A tryptophan, set in a helix beside an arginine, was the most distinctive residue of the site on this target, an ABM domain-containing protein from Actinomycetota. The binder was a helical minibinder of 84 residues. All structures and effects described here were computed by comparing predicted complexes, and none was measured.

Target sequence: MSVVKINALHVPVGQGAELEGRFAARARMVDGEPGFEGFTLLRPVKGDDRYFVMTIWASQESFDAWRTKTADHGPVIDGRKPVATGADLLEFEVVDLP

Starting binder sequence: SLFLRTNLSREELSRITAQIAREDPESAKRLIFAAYGKDPRLREVARREARRVIDSYFAANGYRLSEEQFDRVLSNLFFFILFN

Predicted complex (target, then binder):
């Protein structure tokens, strides 16, 4: 069962372009990982003022395996402070509709 | 303790989580890697250390975390550090 992880980020007014630029460099970092299905960055327009960083995985198990591997072997290369001043991870299962 | 609140909103949890990553990024990175590794013994030790550090930030903001809230902060930090 596919799963979706959304990191909902509060980004200070005027810092959206900086955030978007950082993700232009990062959007491919997970490409090729087993079970990874896509990365999408959503800019707020109406209804919510947060950016959403969305990843889709073939299963919870594939996400967990990537997380463990990254924790064991994955150096964090970017040393800059995060742009966001708030973060909330939202987790979903994809419902298979008939 | 007696002066720490447990009625933490999702918004406050989100804000203080980001504060940890912004003010002490090296500790945030260390907490992520140690808490989610393969070795269950090292993971247990790391989670205890992560709890102490995270609790100090939340206590400085007037809050005490439940086990469920702590797990949420830890999970938020992992994703936040890697995707922000």
């Amino acid at each position: 069962m596919s799963v979706v992880k959304i990191n909902a980020l509060h980004v200070p007014v005027g810092q959206g372009a900086e955030l978007e630029g950082r993700f232009a460099a990062r959007a491919r970092m997970v490409d090729g990982e087993p079970g990874f299905e896509g990365f999408t960055l959503l800019r707020p327009v109406k209804g919510d003022d947060r950016y959403f960083v969305m990843t889709i995985w073939a299963s919870q198990e594939s996400f967990d395996a990537w997380r463990t591997k990254t924790a064991d072997h994955g150096p964090v290369i970017d040393g800059r402070k995060p742009v966001a001043t708030g973060a909330d991870l939202l987790e979903f299962e994809v419902v298979d509709l008939p | 303790s007696l002066f720490l609140r447990t009625n933490l909103s999702r918004e406050e949890l989100s804000r203080i989580t980001a504060q940890i990553a912004r003010e002490d990024p090296e500790s945030a990175k260390r907490l992520i890697f140690a808490a989610y590794g393969k070795d269950p013994r090292l993971r247990e030790v790391a989670r205890r250390e992560a709890r102490r550090v995270i609790d100090s930030y939340f206590a400085a903001n007037g809050y005490r975390l439940s086990e469920e809230q702590f797990d949420r902060v830890l999970s938020n930090l992992f994703f936040f550090i890697l995707f922000n």

In the starting model, the binder's fourth helix and tail lay around that tryptophan, Trp66. Its second helix met the target near Arg67 and Ala71, and its first helix met the strand containing Ala87. Every replacement was made in the binder, on the best design so far.

## Design 1: positions 78 and 81

Phe78Asp+Ile81His was predicted to bind worse than the start. In the fourth helix, Phe78 had packed against the target's Trp66, Arg67 and Thr70. Aspartate kept only Arg67, with which it formed a salt bridge, while His81 grazed the target's Pro75. The charge pair may have been poor compensation for the ring, although the replacements were not separated.

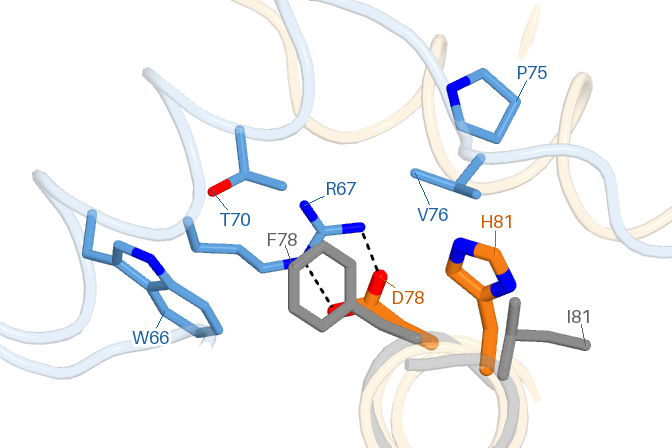
Phe78Asp+Ile81His near the target's Trp66, Arg67, Thr70 and Pro75, with old side chains gray, new ones orange and target residues blue. Each close-up shows one of several predicted models, with close polar atoms joined by dashes; the text follows the consensus of the predictions, so the two can differ.

## Design 2: positions 37 and 79

Gly37Lys+Phe79Met enhanced predicted affinity and became the best design so far. Loop position 37 hardly met the target before or after. In the fourth helix, methionine kept the phenylalanine's contacts with the target's Phe63 and Leu89, and exchanged Lys5 and Asn7 for Trp66. A flexible side chain may have fitted this hydrophobic group better, but this design alone could not assign the credit.

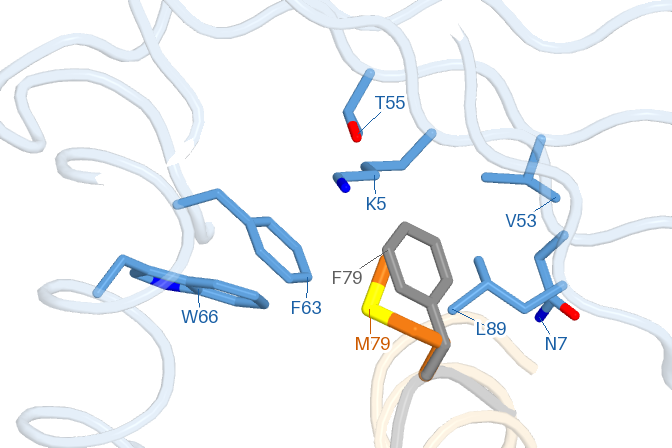
Phe79Met among the target's Lys5, Asn7, Phe63, Trp66 and Leu89.

## Design 3: positions 21 and 78

Against the best design so far, Ala21Leu+Phe78Leu was far worse in the prediction. Position 21, in the first helix, remained at the fringe of the target's Pro82. Leu78 held the target's Arg67 but lost Trp66 and Thr70, and binder Arg22 also gave up some packing. Either replacement could have contributed.

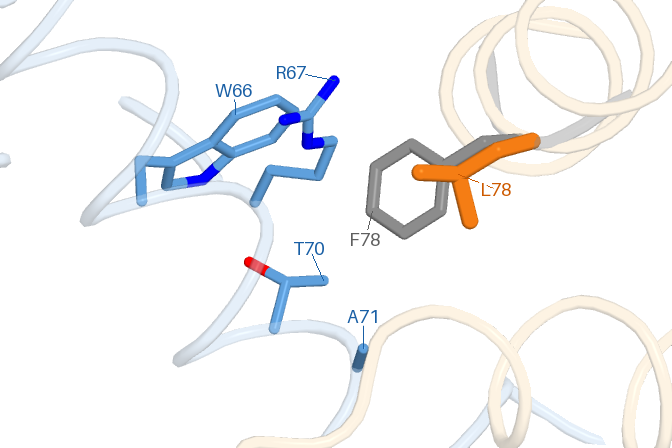
Phe78Leu beside the target's Trp66, Arg67 and Thr70.

## Design 4: positions 15 and 83

The computed consequence of Arg15Tyr+Phe83Lys for complex formation was a large loss. Arg15, in the first helix, had been peripheral, whereas Phe83, in the tail, had occupied a pocket of the target's Phe23, Met29, Val30, Phe39, Val53 and Trp66. Burying a charge there would be costly, but the variant could not be placed reliably, so the cause remained uncertain.

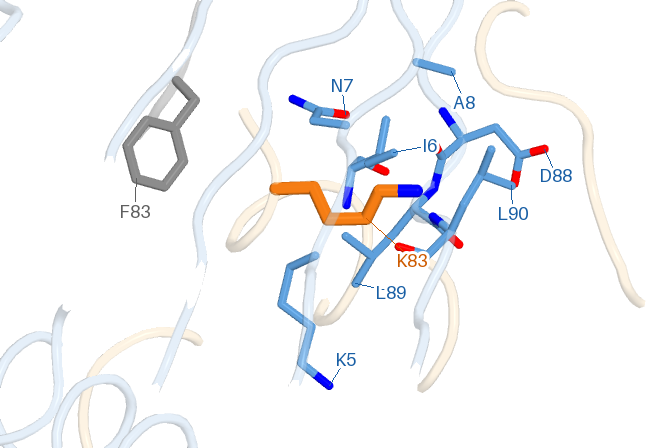
Phe83Lys, with the variant laid onto the earlier design's pose, near the target's Lys5, Asn7, Asp88 and Leu89.

## Design 5: positions 22 and 83

In the modelled complex, Arg22Trp+Phe83Gly was about neutral for affinity. Trp22, in the first helix, packed on the target's Lys81 and Pro82, losing the arginine's hydrogen bonds but also its charge repulsion with Lys81. Gly83 left the pocket essentially empty. New contacts from binder Pro25, Glu26 and Lys29 to the target's Pro75–Lys81 loop may have compensated.

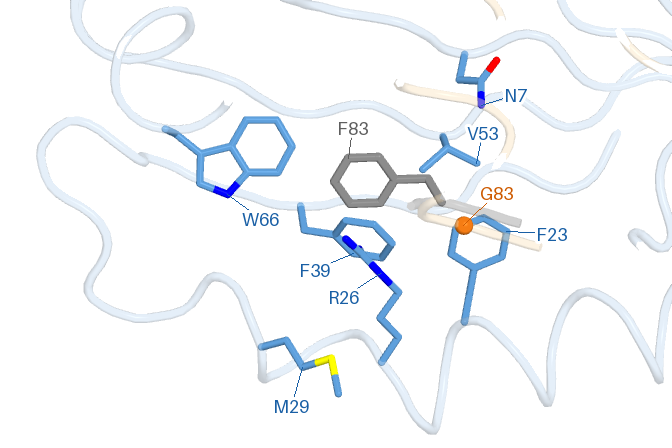
Phe83Gly at the pocket formed by the target's Phe23, Met29, Phe39, Val53 and Trp66.

## Design 6: position 37

Lys37Gly made no appreciable predicted difference. Both residues only skimmed the target's Thr68, Ala71 and Asp72. Because this reversion left Met79 as the sole change from the start, it pointed to Phe79Met as the source of the earlier gain. Lys37 was carried forward nonetheless.

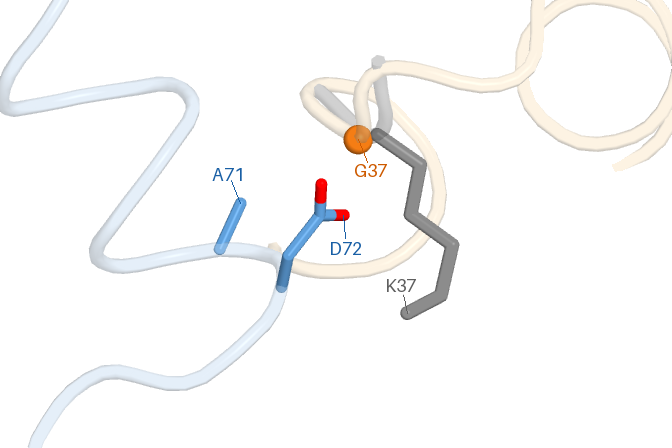
Lys37Gly near the target's Ala71 and Asp72.

## Design 7: position 78

Phe78Arg sharply reduced predicted affinity. The arginine lost the ring's packing on the target's Trp66 and Thr70 and brought a positive charge close to Arg67. Binder Tyr36 lost its contact with Arg67 as well. Repulsion probably added to the cost of removing the ring.

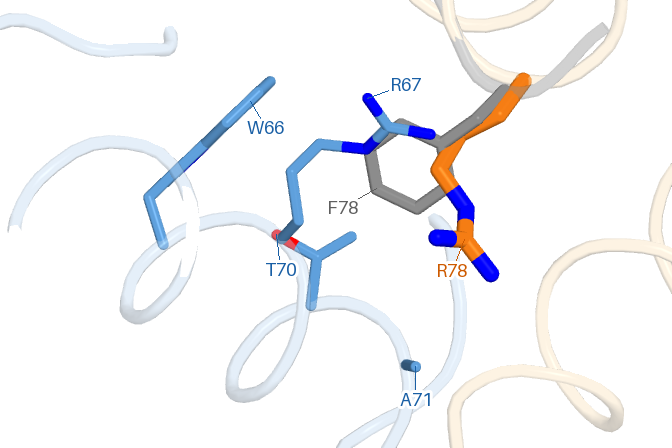
Phe78Arg beside the target's Trp66, Arg67 and Thr70.

## Design 8: position 22

Arg22Leu was computed to be roughly equivalent to the best design so far. Leucine retained packing on the target's Pro82, but not on Lys81 or Thr85, and could not reproduce the hydrogen bonds to the Pro82 and Val83 backbone. Relief of the repulsion with Lys81 may have offset those losses.

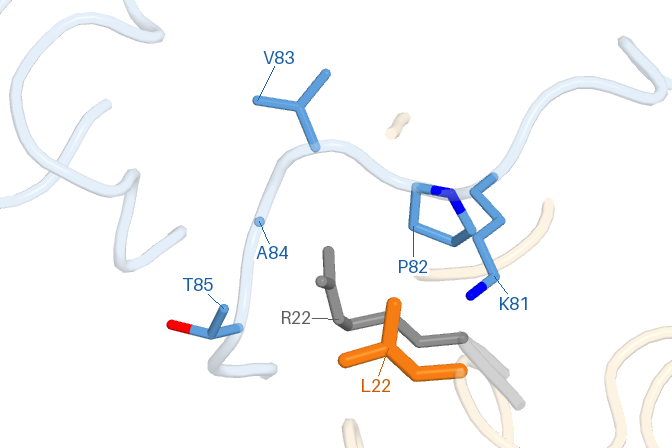
Arg22Leu along the target's Lys81, Pro82, Val83 and Thr85.

## Design 9: position 83

Phe83Val brought neither gain nor loss in predicted complex formation. Of the target's pocket residues, valine reached only Phe23, while binder Pro25 and Glu26 again picked up contacts with the target's loop. Together with the glycine variant, this suggested that filling the pocket was optional.

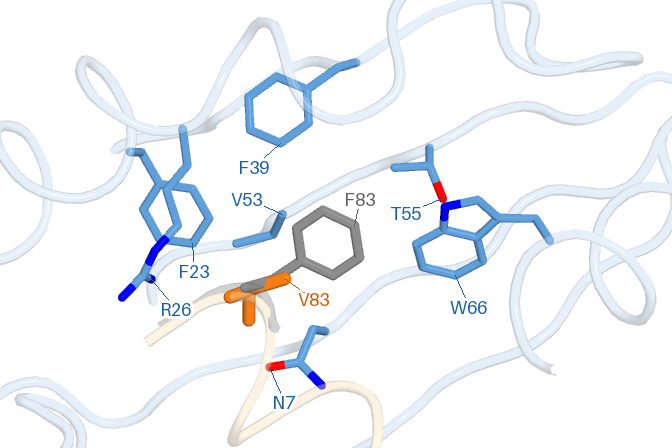
Phe83Val facing the target's Phe23, Phe39, Val53 and Trp66.

## Design 10: position 36

For the binder in its modelled complex, Tyr36Leu was an affinity-reducing change. This second-helix position packed on the target's Arg67 with either residue, so the contacts alone did not explain the loss. A flat aromatic face may have suited the arginine better than a branched aliphatic group.

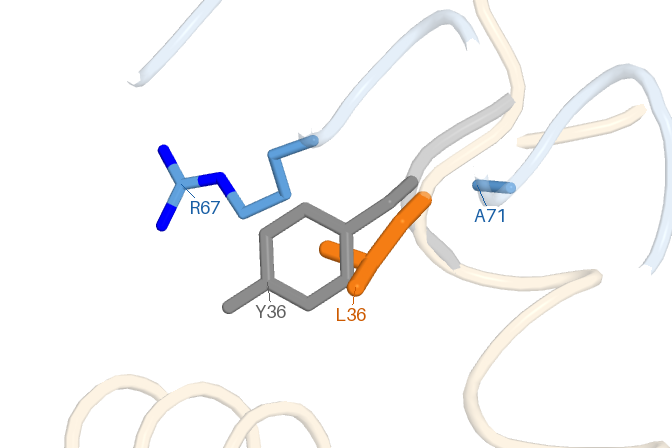
Tyr36Leu next to the target's Arg67 and Ala71.

## Design 11: positions 78 and 83

Phe78Pro+Phe83Leu was predicted to bind far worse. Pro78 left the target's Trp66, Arg67 and Thr70 for Ala87, and Leu83 made only a backbone hydrogen bond to the target's Arg26. Binder Ser14 also lost its backbone bond to Ala87. Proline probably disturbed the fourth helix and shifted the pose, though it was not tested alone.

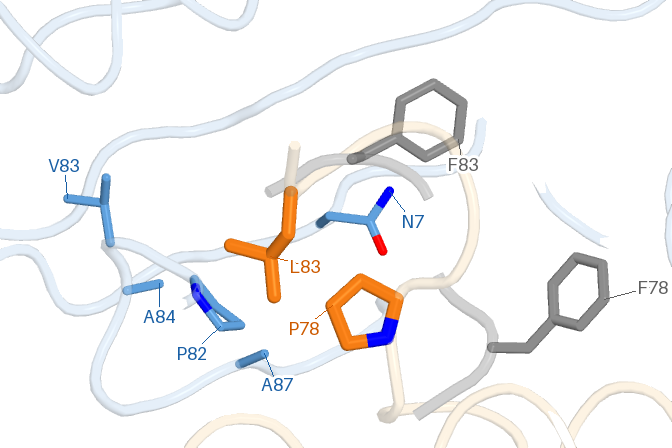
Phe78Pro+Phe83Leu, with the old binder laid onto the new pose, near the target's Asn7, Pro82, Ala84 and Ala87.

## Design 12: positions 10 and 84

Arg10Glu+Asn84Trp was approximately affinity-neutral in the prediction. In the first helix, Glu10 turned a salt bridge with the target's Asp88 into a like-charge pairing, although binder Ser14 gained a hydrogen bond to that aspartate. The terminal Trp84 lost a hydrogen bond to the target's Ala84 but added packing on Lys81. Opposing effects may have cancelled.

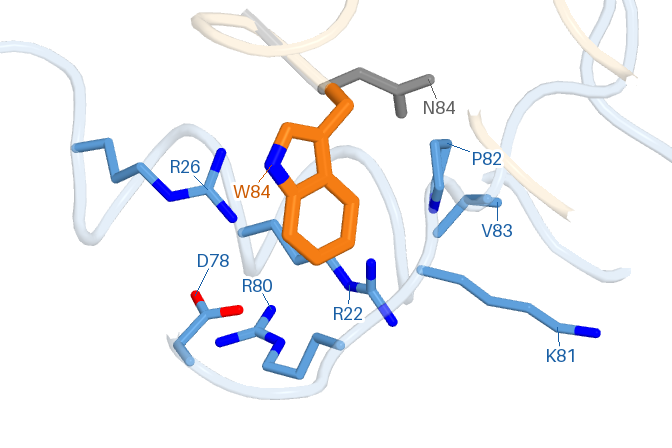
Asn84Trp near the target's Arg26, Lys81 and Pro82.

## Design 13: position 36

Compared with the best design so far, Tyr36Phe was predicted to be better, and it was carried forward. The ring still packed on the target's Arg67, and no new favorable contact accounted for the gain. The tyrosine hydroxyl, which had no evident partner on the target, may have been costly to shield from water.

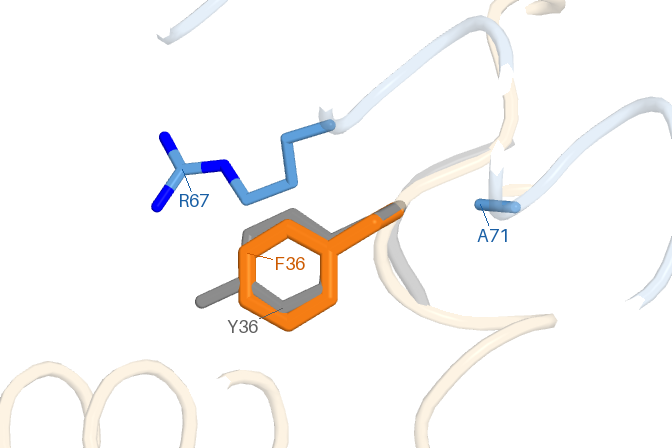
Tyr36Phe next to the target's Arg67 and Ala71.

## Design 14: positions 38 and 84

Lys38Arg+Asn84Gln left predicted complex formation about where it was. In the loop, Arg38 kept the lysine's packing on the target's Thr68 and backbone hydrogen bond to Asp72, and added a salt bridge to Asp72. Gln84 stayed on the target's Pro82 and made a backbone hydrogen bond to Arg26. Competition from water may have limited the value of these polar additions.

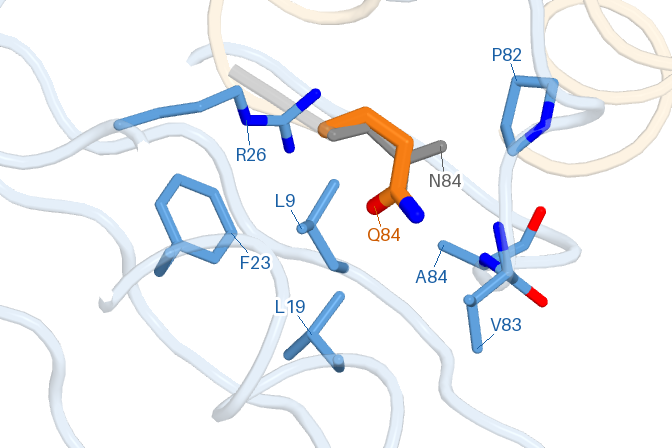
Asn84Gln near the target's Phe23, Arg26, Pro82 and Ala84.

## Design 15: position 36

In the modelled complex, Phe36Val greatly weakened binding. Valine touched the target's Ala71 instead of Arg67, and neighboring binder Lys38 lost its backbone hydrogen bond to Asp72. The short side chain apparently could not reach the arginine, which would explain a larger penalty than that seen with leucine.

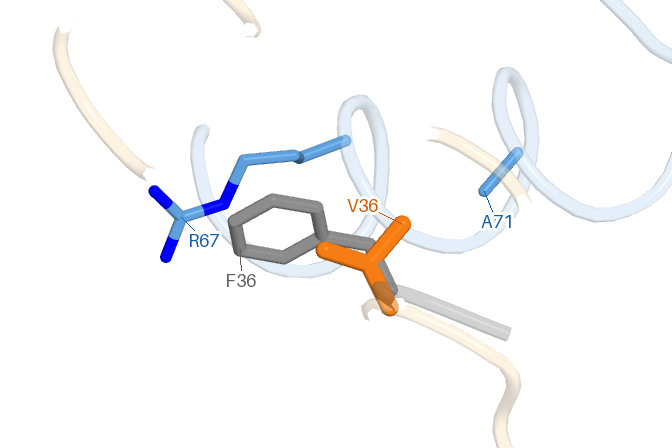
Phe36Val next to the target's Arg67 and Ala71.

## Design 16: positions 33 and 37

Phe33Tyr+Lys37Glu came out worse in predicted binding. In the second helix, Tyr33 kept the target's Ala71 but lost Pro75. Lys37 had by then been hydrogen-bonded to the Ala71 backbone, and Glu37 gave this up while placing a negative charge near the target's Asp72. Either the lost packing or the repulsion could have been responsible.

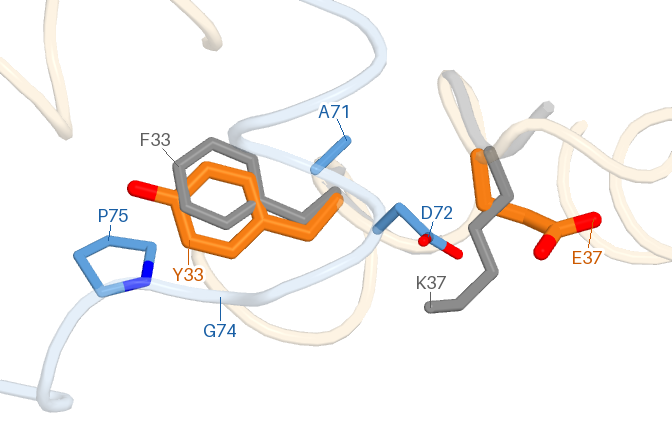
Phe33Tyr+Lys37Glu near the target's Ala71, Asp72 and Pro75.

## Design 17: position 84

Asn84Gln alone had no clear effect on predicted affinity. Glutamine preserved the packing on the target's Pro82 and this time hydrogen-bonded to the backbone of the target's Asp78. The changing partners suggested a mobile terminus with little to gain from any one bond.

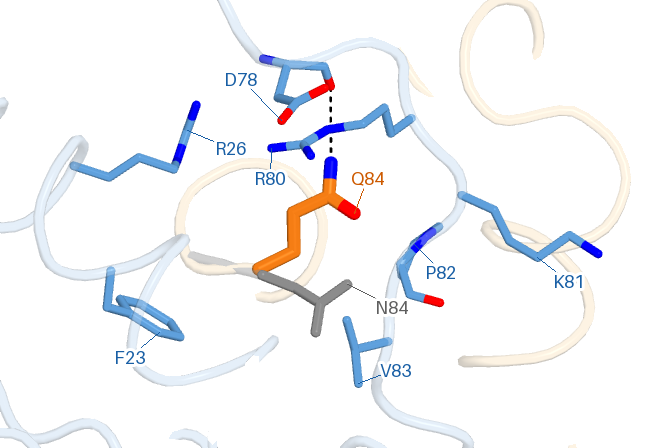
Asn84Gln near the target's Arg26, Asp78 and Pro82.

## Design 18: position 38

Lys38Arg alone was computed to be on a par with the best design so far. The salt bridge to the target's Asp72 reappeared and the lysine's contacts persisted, while binder Asn76 lost a hydrogen bond to the target's Ala87. The extra charge pair again seemed to add little.

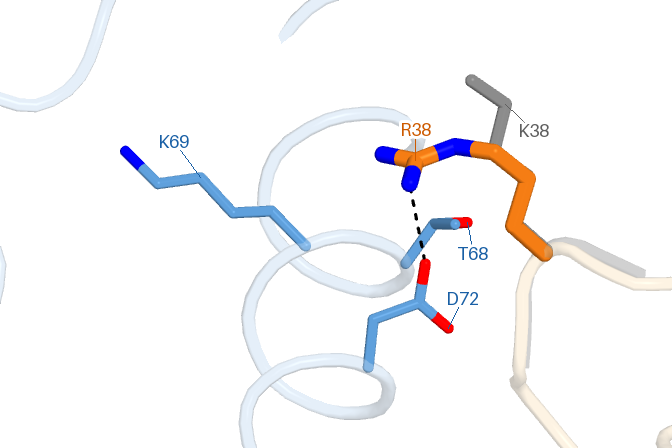
Lys38Arg beside the target's Thr68 and Asp72.

## Design 19: position 78

The predicted result of Phe78Leu alone was a loss in complex formation. Leucine again held the target's Arg67 without Trp66 or Thr70. Hydrophobicity was apparently not enough, and the breadth of the phenyl ring seemed necessary to span this face of the target's helix.

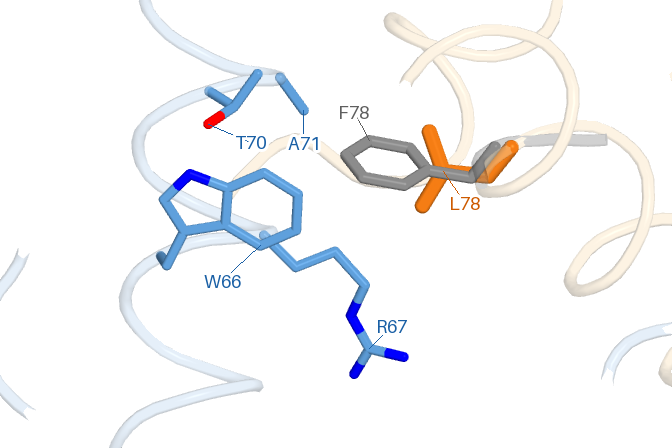
Phe78Leu against the target's Trp66, Arg67 and Thr70.

## The resulting binder and the site's preferences

The best design overall was design 13, which carried Tyr36Phe+Gly37Lys+Phe79Met. It was predicted to bind far better than the start, with a confidently modelled interface.

Final binder sequence: SLFLRTNLSREELSRITAQIAREDPESAKRLIFAAFKKDPRLREVARREARRVIDSYFAANGYRLSEEQFDRVLSNLFMFILFN

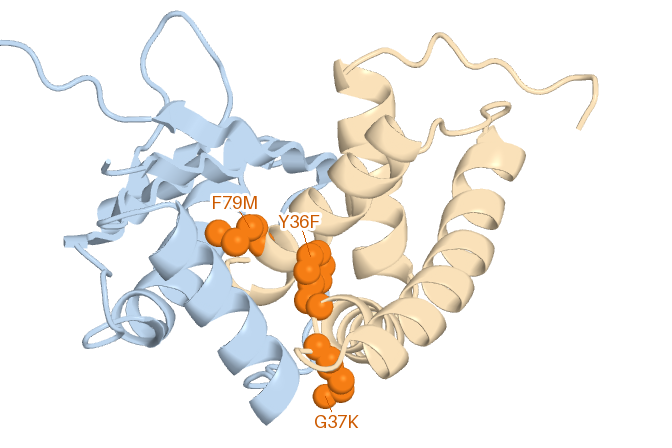
The whole final complex, with the target pale blue, the binder pale orange and the side chains that differed from the start as orange spheres.

The predictions favored nonpolar side chains of the appropriate shape around the target's Trp66 and Arg67. Binder position 78 did best with phenylalanine spanning Trp66, Arg67 and Thr70, and position 79 with methionine among Phe63, Trp66 and Leu89. Position 36 preferred phenylalanine against Arg67, ahead of tyrosine and well ahead of the aliphatic residues. Binder Ser14, Asn76 and Phe80 also met the target around Ala87, but were never varied.

Binder positions 22, 38 and 84 tolerated the substitutions tried, position 37 accepted glycine or lysine, and position 83 accepted small residues despite its extensive pocket. Added salt bridges brought no predicted gain. The predictions argued most clearly against removing the ring at 36 or 78, and especially against valine at 36 or a positive charge at 78. Proline at 78, lysine at 83, tyrosine at 33 and glutamate at 37 also warranted caution, although each was seen only alongside another replacement.